Side-chain variation in a nanobody directed at human TLR5

The surface that this nanobody covers on human Toll-like receptor 5 (TLR5) is made largely of loops and the helices beside them. It presents an acidic loop, an exposed arginine, and nonpolar patches formed by tryptophan and leucine. The binder, a single antibody domain of 122 residues, meets this surface with its three complementarity-determining regions, CDR1, CDR2 and CDR3. All structures and changes in binding described here are predicted, not measured.

The target sequence is: YKYDAYLCFSSKDFTWVQNALLKHLDTQYSDQNRFNLCFEERDFVPGENRIANIQDAIWNSRKIVCLVSRHFLRDGWCLEAFSYAQGRCLSDLNSALIMVVVGSLSQYQLMKHQSIRGFVQKQQYLRWPEDLQDVGWFLHKLSQQI

The starting design is: EVQLVESGGGLVQPGGSLRLSCAASGFTFSKYYMGWFRQAPGQEREFVALIGYTGGSTAYSDSAKGRFTISRDNAKNTVYLQMNSLKPEDTGVYFCAAVEAAHDAEQEYDYWGQGTQVTVSS

A model of the two together, with the target as the first chain:
């Protein structure tokens, strides 16, 4: 694989994702970080079809990490990427899709979205911690799943 | 329309106390972290305190620890900052802020109030 993980998130969350995840996980942010990550704002080919870029990112990445926030759930491209990544997981016996819930989203609110409903019903997701003291532990746990 | 409206600021002598309030509207208050920041003239805005969705998780700056207490009342959509043992260096405009998820106490916030002036002088 070209990348350890593709980070799928709404462009409205980019600054948050940069500060919360990329600075701690991505090797281009620090040589002490573990992972070669892919995300749209840096790694997509300008002028290429956006669907083609998303499909290439999913197939060229060992893992797909979807940062499910309210912005993610309101972004049709993010939901399409989630559905496409599930299709890869069905054709690949290893589950490559990691769902991370960010923000105060109840299971009821998550269940409203057909694209993610299977993961939500099985509770197959991580939740970004409410307590700031737990952020370091969460990043370690996420790193173990990547 | 999202609104954060601070109140309770004023002039107080060193050693005194003030209680700031921030009334929130236009979003689901219980789904947001709430924070207090302050800014002295000619200085950058600095973190004071942060409280999680239910009040069970709090964080304070070093200058606020032991003197200030953040609290919230989700039934009233209001966050409070109880400030005790006030010092001249606590003088500034105090801002209320809201964010859906916190990764750091000093992160960017989604919504900001207009601020309330706190002045500590003899």
């Amino acid at each position: 694989y070209k990348y350890d993980a593709y980070l799928c998130f709404s462009s409205k969350d980019f600054t948050w994702v940069q500060n919360a995840l990329l600075k701690h996980l991505d090797t281009q942010y620090s040589d002490q970080n573990r992972f070669n990550l892919c995300f749209e704002e840096r790694d997509f080919v300008p002028g290429e079809n956006r669907i083609a870029n998303i499909q290439d990112a999913i197939w060229n990445s060992r893992k797909i990490v979807c940062l499910v926030s309210r912005h993610f759930l309101r972004d049709g491209w993010c939901l399409e990427a989630f559905s496409y990544a599930q299709g890869r997981c069905l054709s690949d016996l290893n589950s490559a899709l990691i769902m991370v819930v960010v923000g105060s989203l109840s299971q009821y609110q998550l269940m409203k979205h057909q694209s993610i409903r299977g993961f939500v019903q099985k509770q197959q997701y991580l939740r970004w911690p409410e307590d700031l003291q737990d952020v370091g532990w969460f990043l370690h746990k996420l790193s173990q799943q990547i | 329309e999202v609104q954060l409206v601070e109140s309770g600021g004023g002039l107080v002598q060193p050693g005194g106390s003030l209680r700031l309030s921030c009334a929130a509207s236009g979003f689901t208050f219980s789904k947001y972290y709430m924070g207090w920041f302050r800014q002295a003239p000619g200085q950058e805005r600095e973190f004071v305190a942060l409280i999680g969705y239910t009040g069970g998780s709090t964080a304070y700056s070093d200058s606020a620890k032991g003197r200030f207490t953040i609290s919230r009342d989700n039934a009233k959509n209001t966050v409070y900052l109880q400030m005790n043992s006030l010092k001249p260096e606590d003088t500034g405009v105090y801002f209320c802020a809201a964010v859906e998820a916190a990764h750091d106490a000093e992160q960017e916030y989604d919504y900001w109030g207009q601020g309330t002036q706190v002045t500590v002088s003899s």

Residues are numbered sequentially along each chain, not by an antibody convention. At the outset, binder Y33 and Y53 lie against target E130, while binder L50 and S57 rest on target L132 and D131, respectively. Binder E100 forms a salt bridge with target R70, which also has the like-charged binder K31 nearby. Further along CDR3, the backbone hydrogen bonds to target W16 and W128, and binder H103 lies against those tryptophans and target N19 and A20. Each round modifies the best design so far, called the reference, and is compared with it.

In the first round, the T54→N variant is predicted to perform worse against the target than the reference. Threonine at this CDR2 position only grazes target E130, and asparagine does no more. Elsewhere, binder A101 and E108 gain contact with target W16 and T15, while binder S57 leaves target D131. These mixed shifts do not clearly explain the loss, and the starting design is retained.

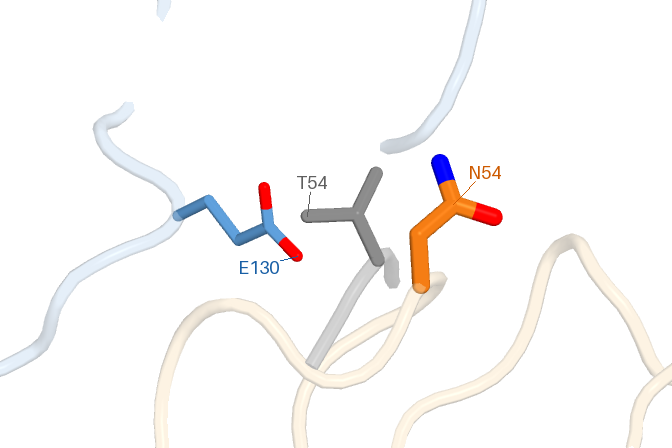
The T54→N change beside target E130, with the old side chain in gray, the new one in orange and target residues in blue. Each close-up shows one of several predicted models, with close polar atoms joined by dashes; some don't hold up in repeat predictions, and the text doesn't count them.

The next round makes T54→S, and predicted affinity improves greatly. Where threonine hardly reaches target E130, serine hydrogen bonds to it through both backbone and side chain. Binder A101 again meets target W16, but it also does so with asparagine, so this is unlikely to be the main cause. Serine keeps the hydroxyl of threonine without its methyl group, which probably lets the loop approach the glutamate more closely. S54 is carried forward.

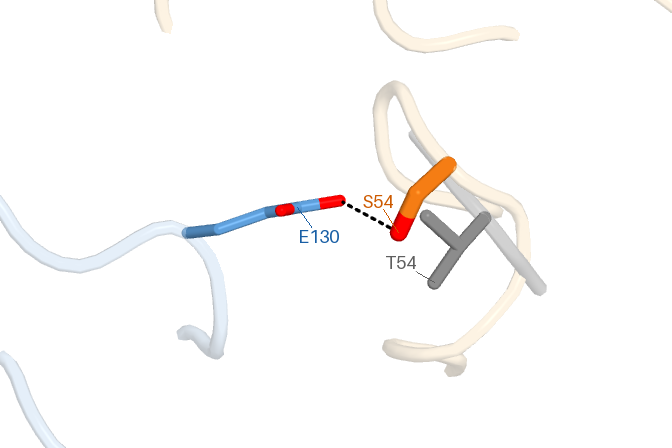
The T54→S change, shown with target E130.

Predicted affinity for the D104→V variant falls sharply. Binder D104, in CDR3, makes only marginal contact with target L132, yet with valine in its place the binder can no longer be positioned reliably on the target. The direct contacts do not account for so large an effect, and the reference stands.

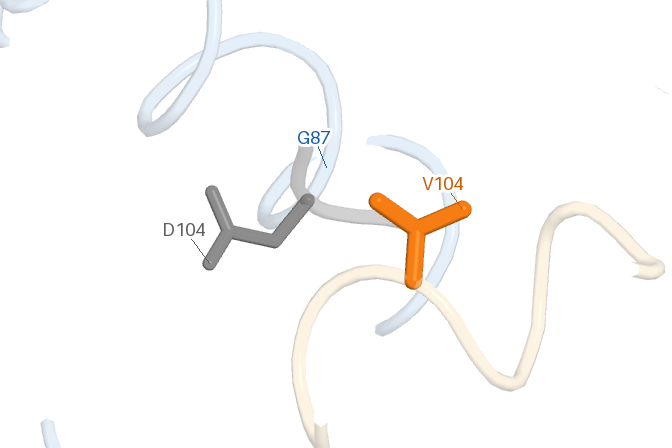
The D104→V change with target G87, the old binder overlaid on the new pose.

Modelling suggests that with D104→A the binder also loses much of its affinity. The binding geometry is again too uncertain to assign new contacts. Since alanine is small and unbranched, the shape of valine is unlikely to be the whole problem, and suspicion falls on removal of the aspartate itself. The change is set aside.

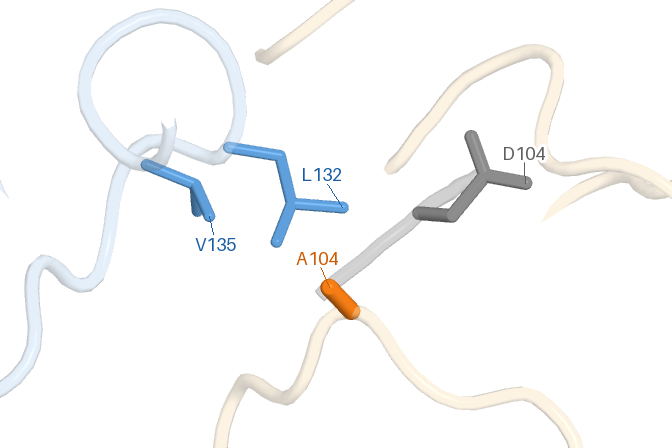
The D104→A change, shown with target L132 and V135.

For D104→T, the computed affinity is far down. A polar hydroxyl does not stand in for the carboxylate, and no dependable complex emerges. One inference fits all three substitutions: aspartate may help hold CDR3 in its binding conformation, although it scarcely touches the target. Binder D104 stays.

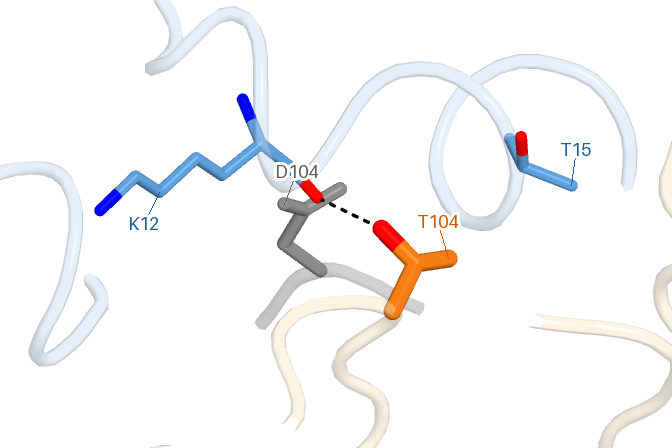
The D104→T change with target K12 and T15, the old binder overlaid on the new pose.

The S54→M variant is expected to bind far more weakly than the reference. Methionine lacks the hydroxyl that serine offers target E130, and the placement of the binder becomes uncertain. Taken with threonine and asparagine, this suggests that position 54 needs a hydrogen-bond donor that is also very small. Serine is kept.

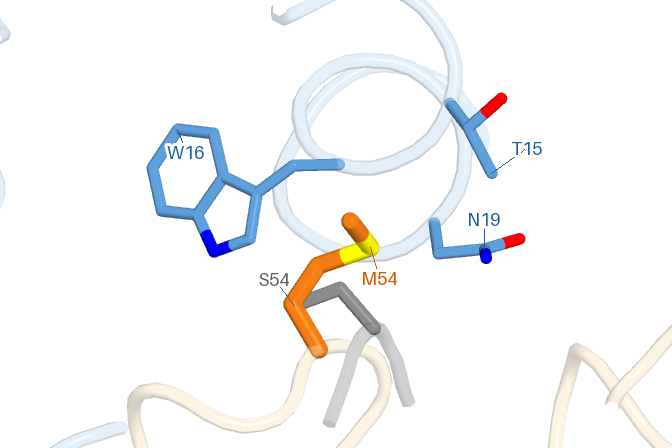
The S54→M change with target T15, W16 and N19, the old binder overlaid on the new pose.

Against the target, K31→T + Y53→H is predicted to perform far worse than the reference. In the reference, K31 of CDR1 touches target S104 and hydrogen bonds to its backbone, while Y53 of CDR2 covers target G103, S104 and E130. The variant yields no trustworthy arrangement for comparison. Shortening both side chains may remove support around target S104, but neither change can be blamed individually, and both are dropped.

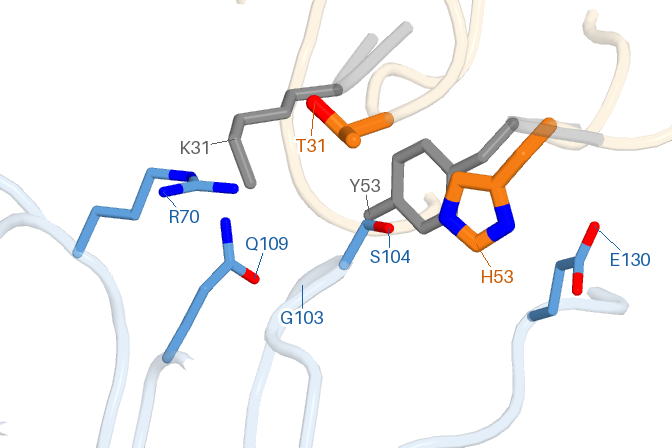
The K31→T + Y53→H changes, shown with target R70, G103, S104, Q109 and E130.

With G52→S + Y53→W, predicted affinity improves slightly. Binder G52 barely reaches target E130, whereas serine sits against it and forms a hydrogen bond. Tryptophan covers the same target residues as tyrosine, gaining a hydrogen bond to S104 while the backbone bond from position 53 to E130 disappears. Nearby, binder S57 gains a hydrogen bond to target D131 and loses contact with E130. Another hydroxyl at the glutamate and a broader ring are both plausible benefits, but their contributions cannot be separated. The pair enters the reference.

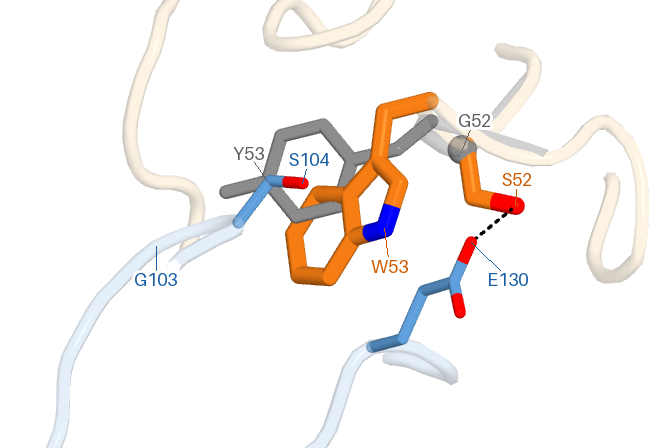
The G52→S + Y53→W changes, shown with target G103, S104 and E130.

Predicted affinity for the A101→Y variant rises slightly. Alanine at this CDR3 position touches only target W16, while tyrosine also reaches S69, H71, V102 and G103. The backbone of binder A102 gains a hydrogen bond to target W16. The ring appears to fill space that alanine leaves empty, although hydrogen bonds from binder K31 to target Q109 and from binder W53 to target S104 are lost, perhaps limiting the gain. Y101 is adopted.

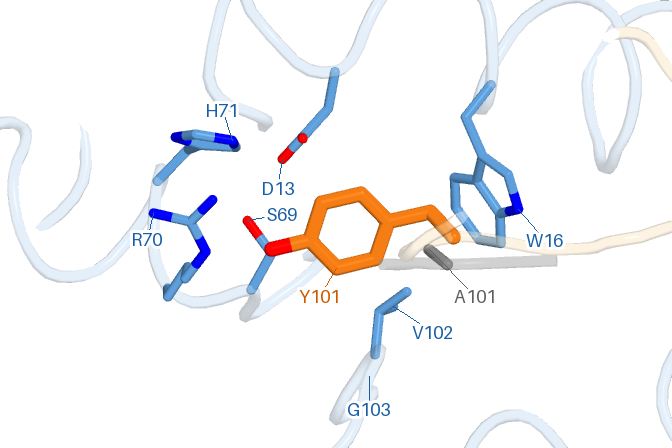
The A101→Y change, shown with target W16, S69, R70, H71, V102 and G103.

Modelling suggests that with A59→L the binder gains affinity. Alanine at this CDR2 position has no persistent contact with the target, whereas leucine reaches target Q133. The longer nonpolar side chain probably extends the buried surface, since even glutamine offers methylene groups to lie against. Binder K31 loses its hydrogen bond to the backbone of target S104, but the balance is favorable and L59 is carried forward.

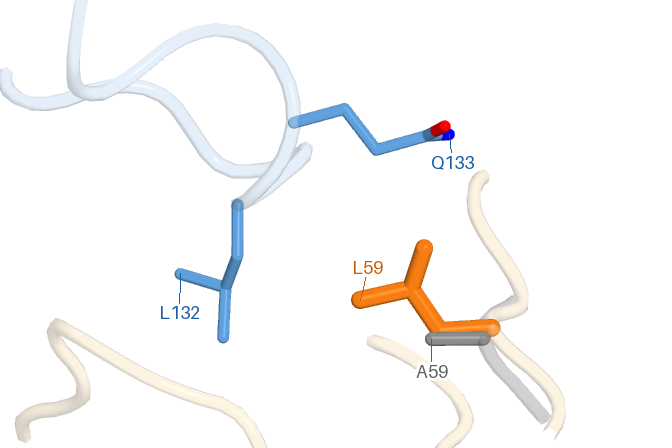
The A59→L change, shown with target L132 and Q133.

For K31→E, the computed affinity is essentially flat. Lysine touches target S104 but places a positive charge near target R70, and glutamate replaces that repulsion with a salt bridge. However, binder E100 loses its own salt bridge to R70. The arginine seems simply to exchange partners, which would explain the lack of net gain. The reference keeps K31.

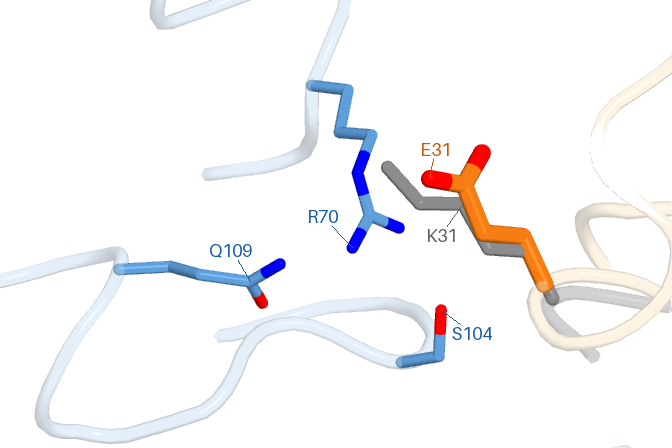
The K31→E change, shown with target R70, S104 and Q109.

The Y101→R variant is expected to bind far more weakly than the reference. Tyrosine spans the surface from target W16 to G103, and with arginine no reliable binding mode is found. A flexible, positively charged side chain is presumably ill suited to a site near target R70 that accepts alanine and slightly prefers an aromatic ring. Y101 remains.

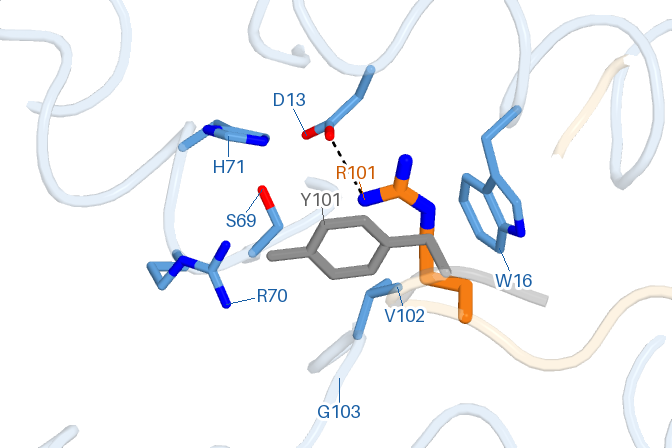
The Y101→R change, shown with target D13, W16, S69, R70, H71, V102 and G103.

Against the target, the K31→Q variant is predicted to perform slightly better than the reference. Glutamine gives up the contact of lysine with target S104 and instead lies against target R70 and hydrogen bonds to it, while binder Y101 loses touch with target H71. The neutral amide plausibly relieves the repulsion without competing as strongly with binder E100 as glutamate does. Q31 joins the reference.

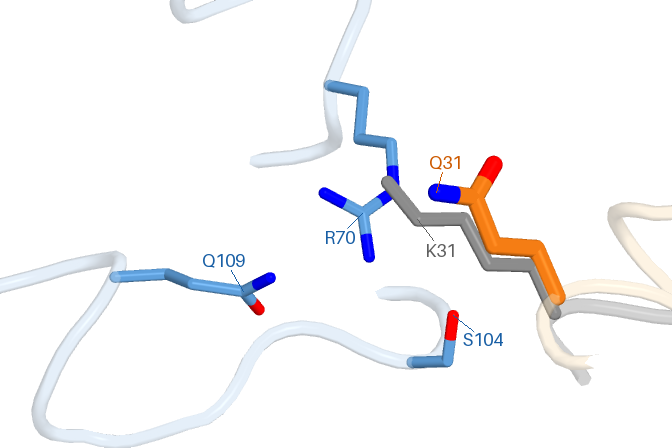
The K31→Q change, shown with target R70, S104 and Q109.

With Q31→D + Y33→R, both in CDR1, predicted affinity worsens greatly. Aspartate forms a salt bridge with target R70 and a hydrogen bond to S104. Arginine preserves the contacts of tyrosine with target E130 and L132 and adds a hydrogen bond to the backbone of P129. Although CDR3 also gains contact with target H71, CDR2 suffers: binder L50 leaves target L132, S54 loses its backbone bond to E130, and S57 trades its bond to D131 for contact with E130. This disturbance may outweigh the local gains, but it cannot be assigned to either change alone. Neither is kept.

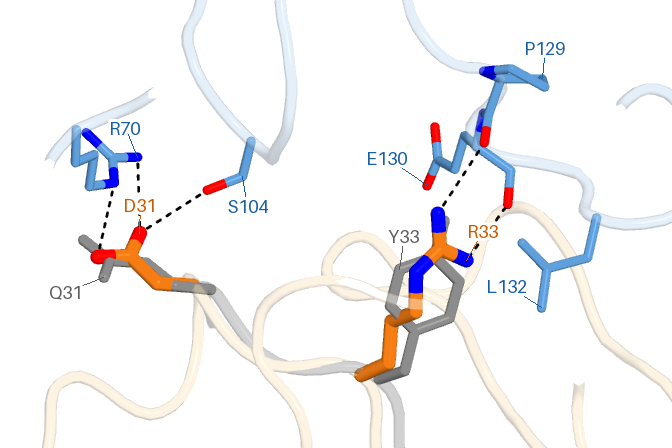
The Q31→D + Y33→R changes, shown with target R70, S104, P129, E130 and L132.

The best design of the series therefore carries K31→Q + G52→S + Y53→W + T54→S + A59→L + A101→Y. It is predicted to bind far better than the starting design, and its interface is modelled with confidence.

Its sequence is: EVQLVESGGGLVQPGGSLRLSCAASGFTFSQYYMGWFRQAPGQEREFVALISWSGGSTLYSDSAKGRFTISRDNAKNTVYLQMNSLKPEDTGVYFCAAVEYAHDAEQEYDYWGQGTQVTVSS

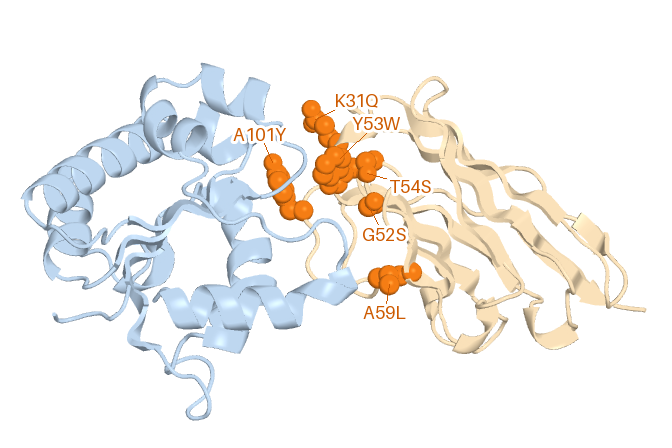
The whole final complex, with the target in pale blue, the binder in pale orange and the side chains that differ from the start as orange spheres.

The predictions favor a binder that surrounds target E130 and D131 with small hydrogen-bond donors, above all serine at binder position 54, accompanied by serines at 52 and 57. Larger side chains frame this polar center: binder Y33 and W53 flank target E130, and leucines at 50 and 59 cover target L132 and Q133. In CDR3, an aromatic ring at 101 is modestly preferred beside target W16, while the backbone of binder A102 bonds to target W16 and W128, and binder H103 rests on target N19 and A20. Opposite target R70, a neutral amide at position 31 has a slight advantage over lysine that glutamate does not provide.

The predictions argue against anything larger than serine at binder position 54, against arginine at 101, and against replacing D104, however little it touches the target. They also disfavor the paired changes K31→T + Y53→H and Q31→D + Y33→R. On this surface, a new salt bridge has to be weighed against the contacts that are lost around it.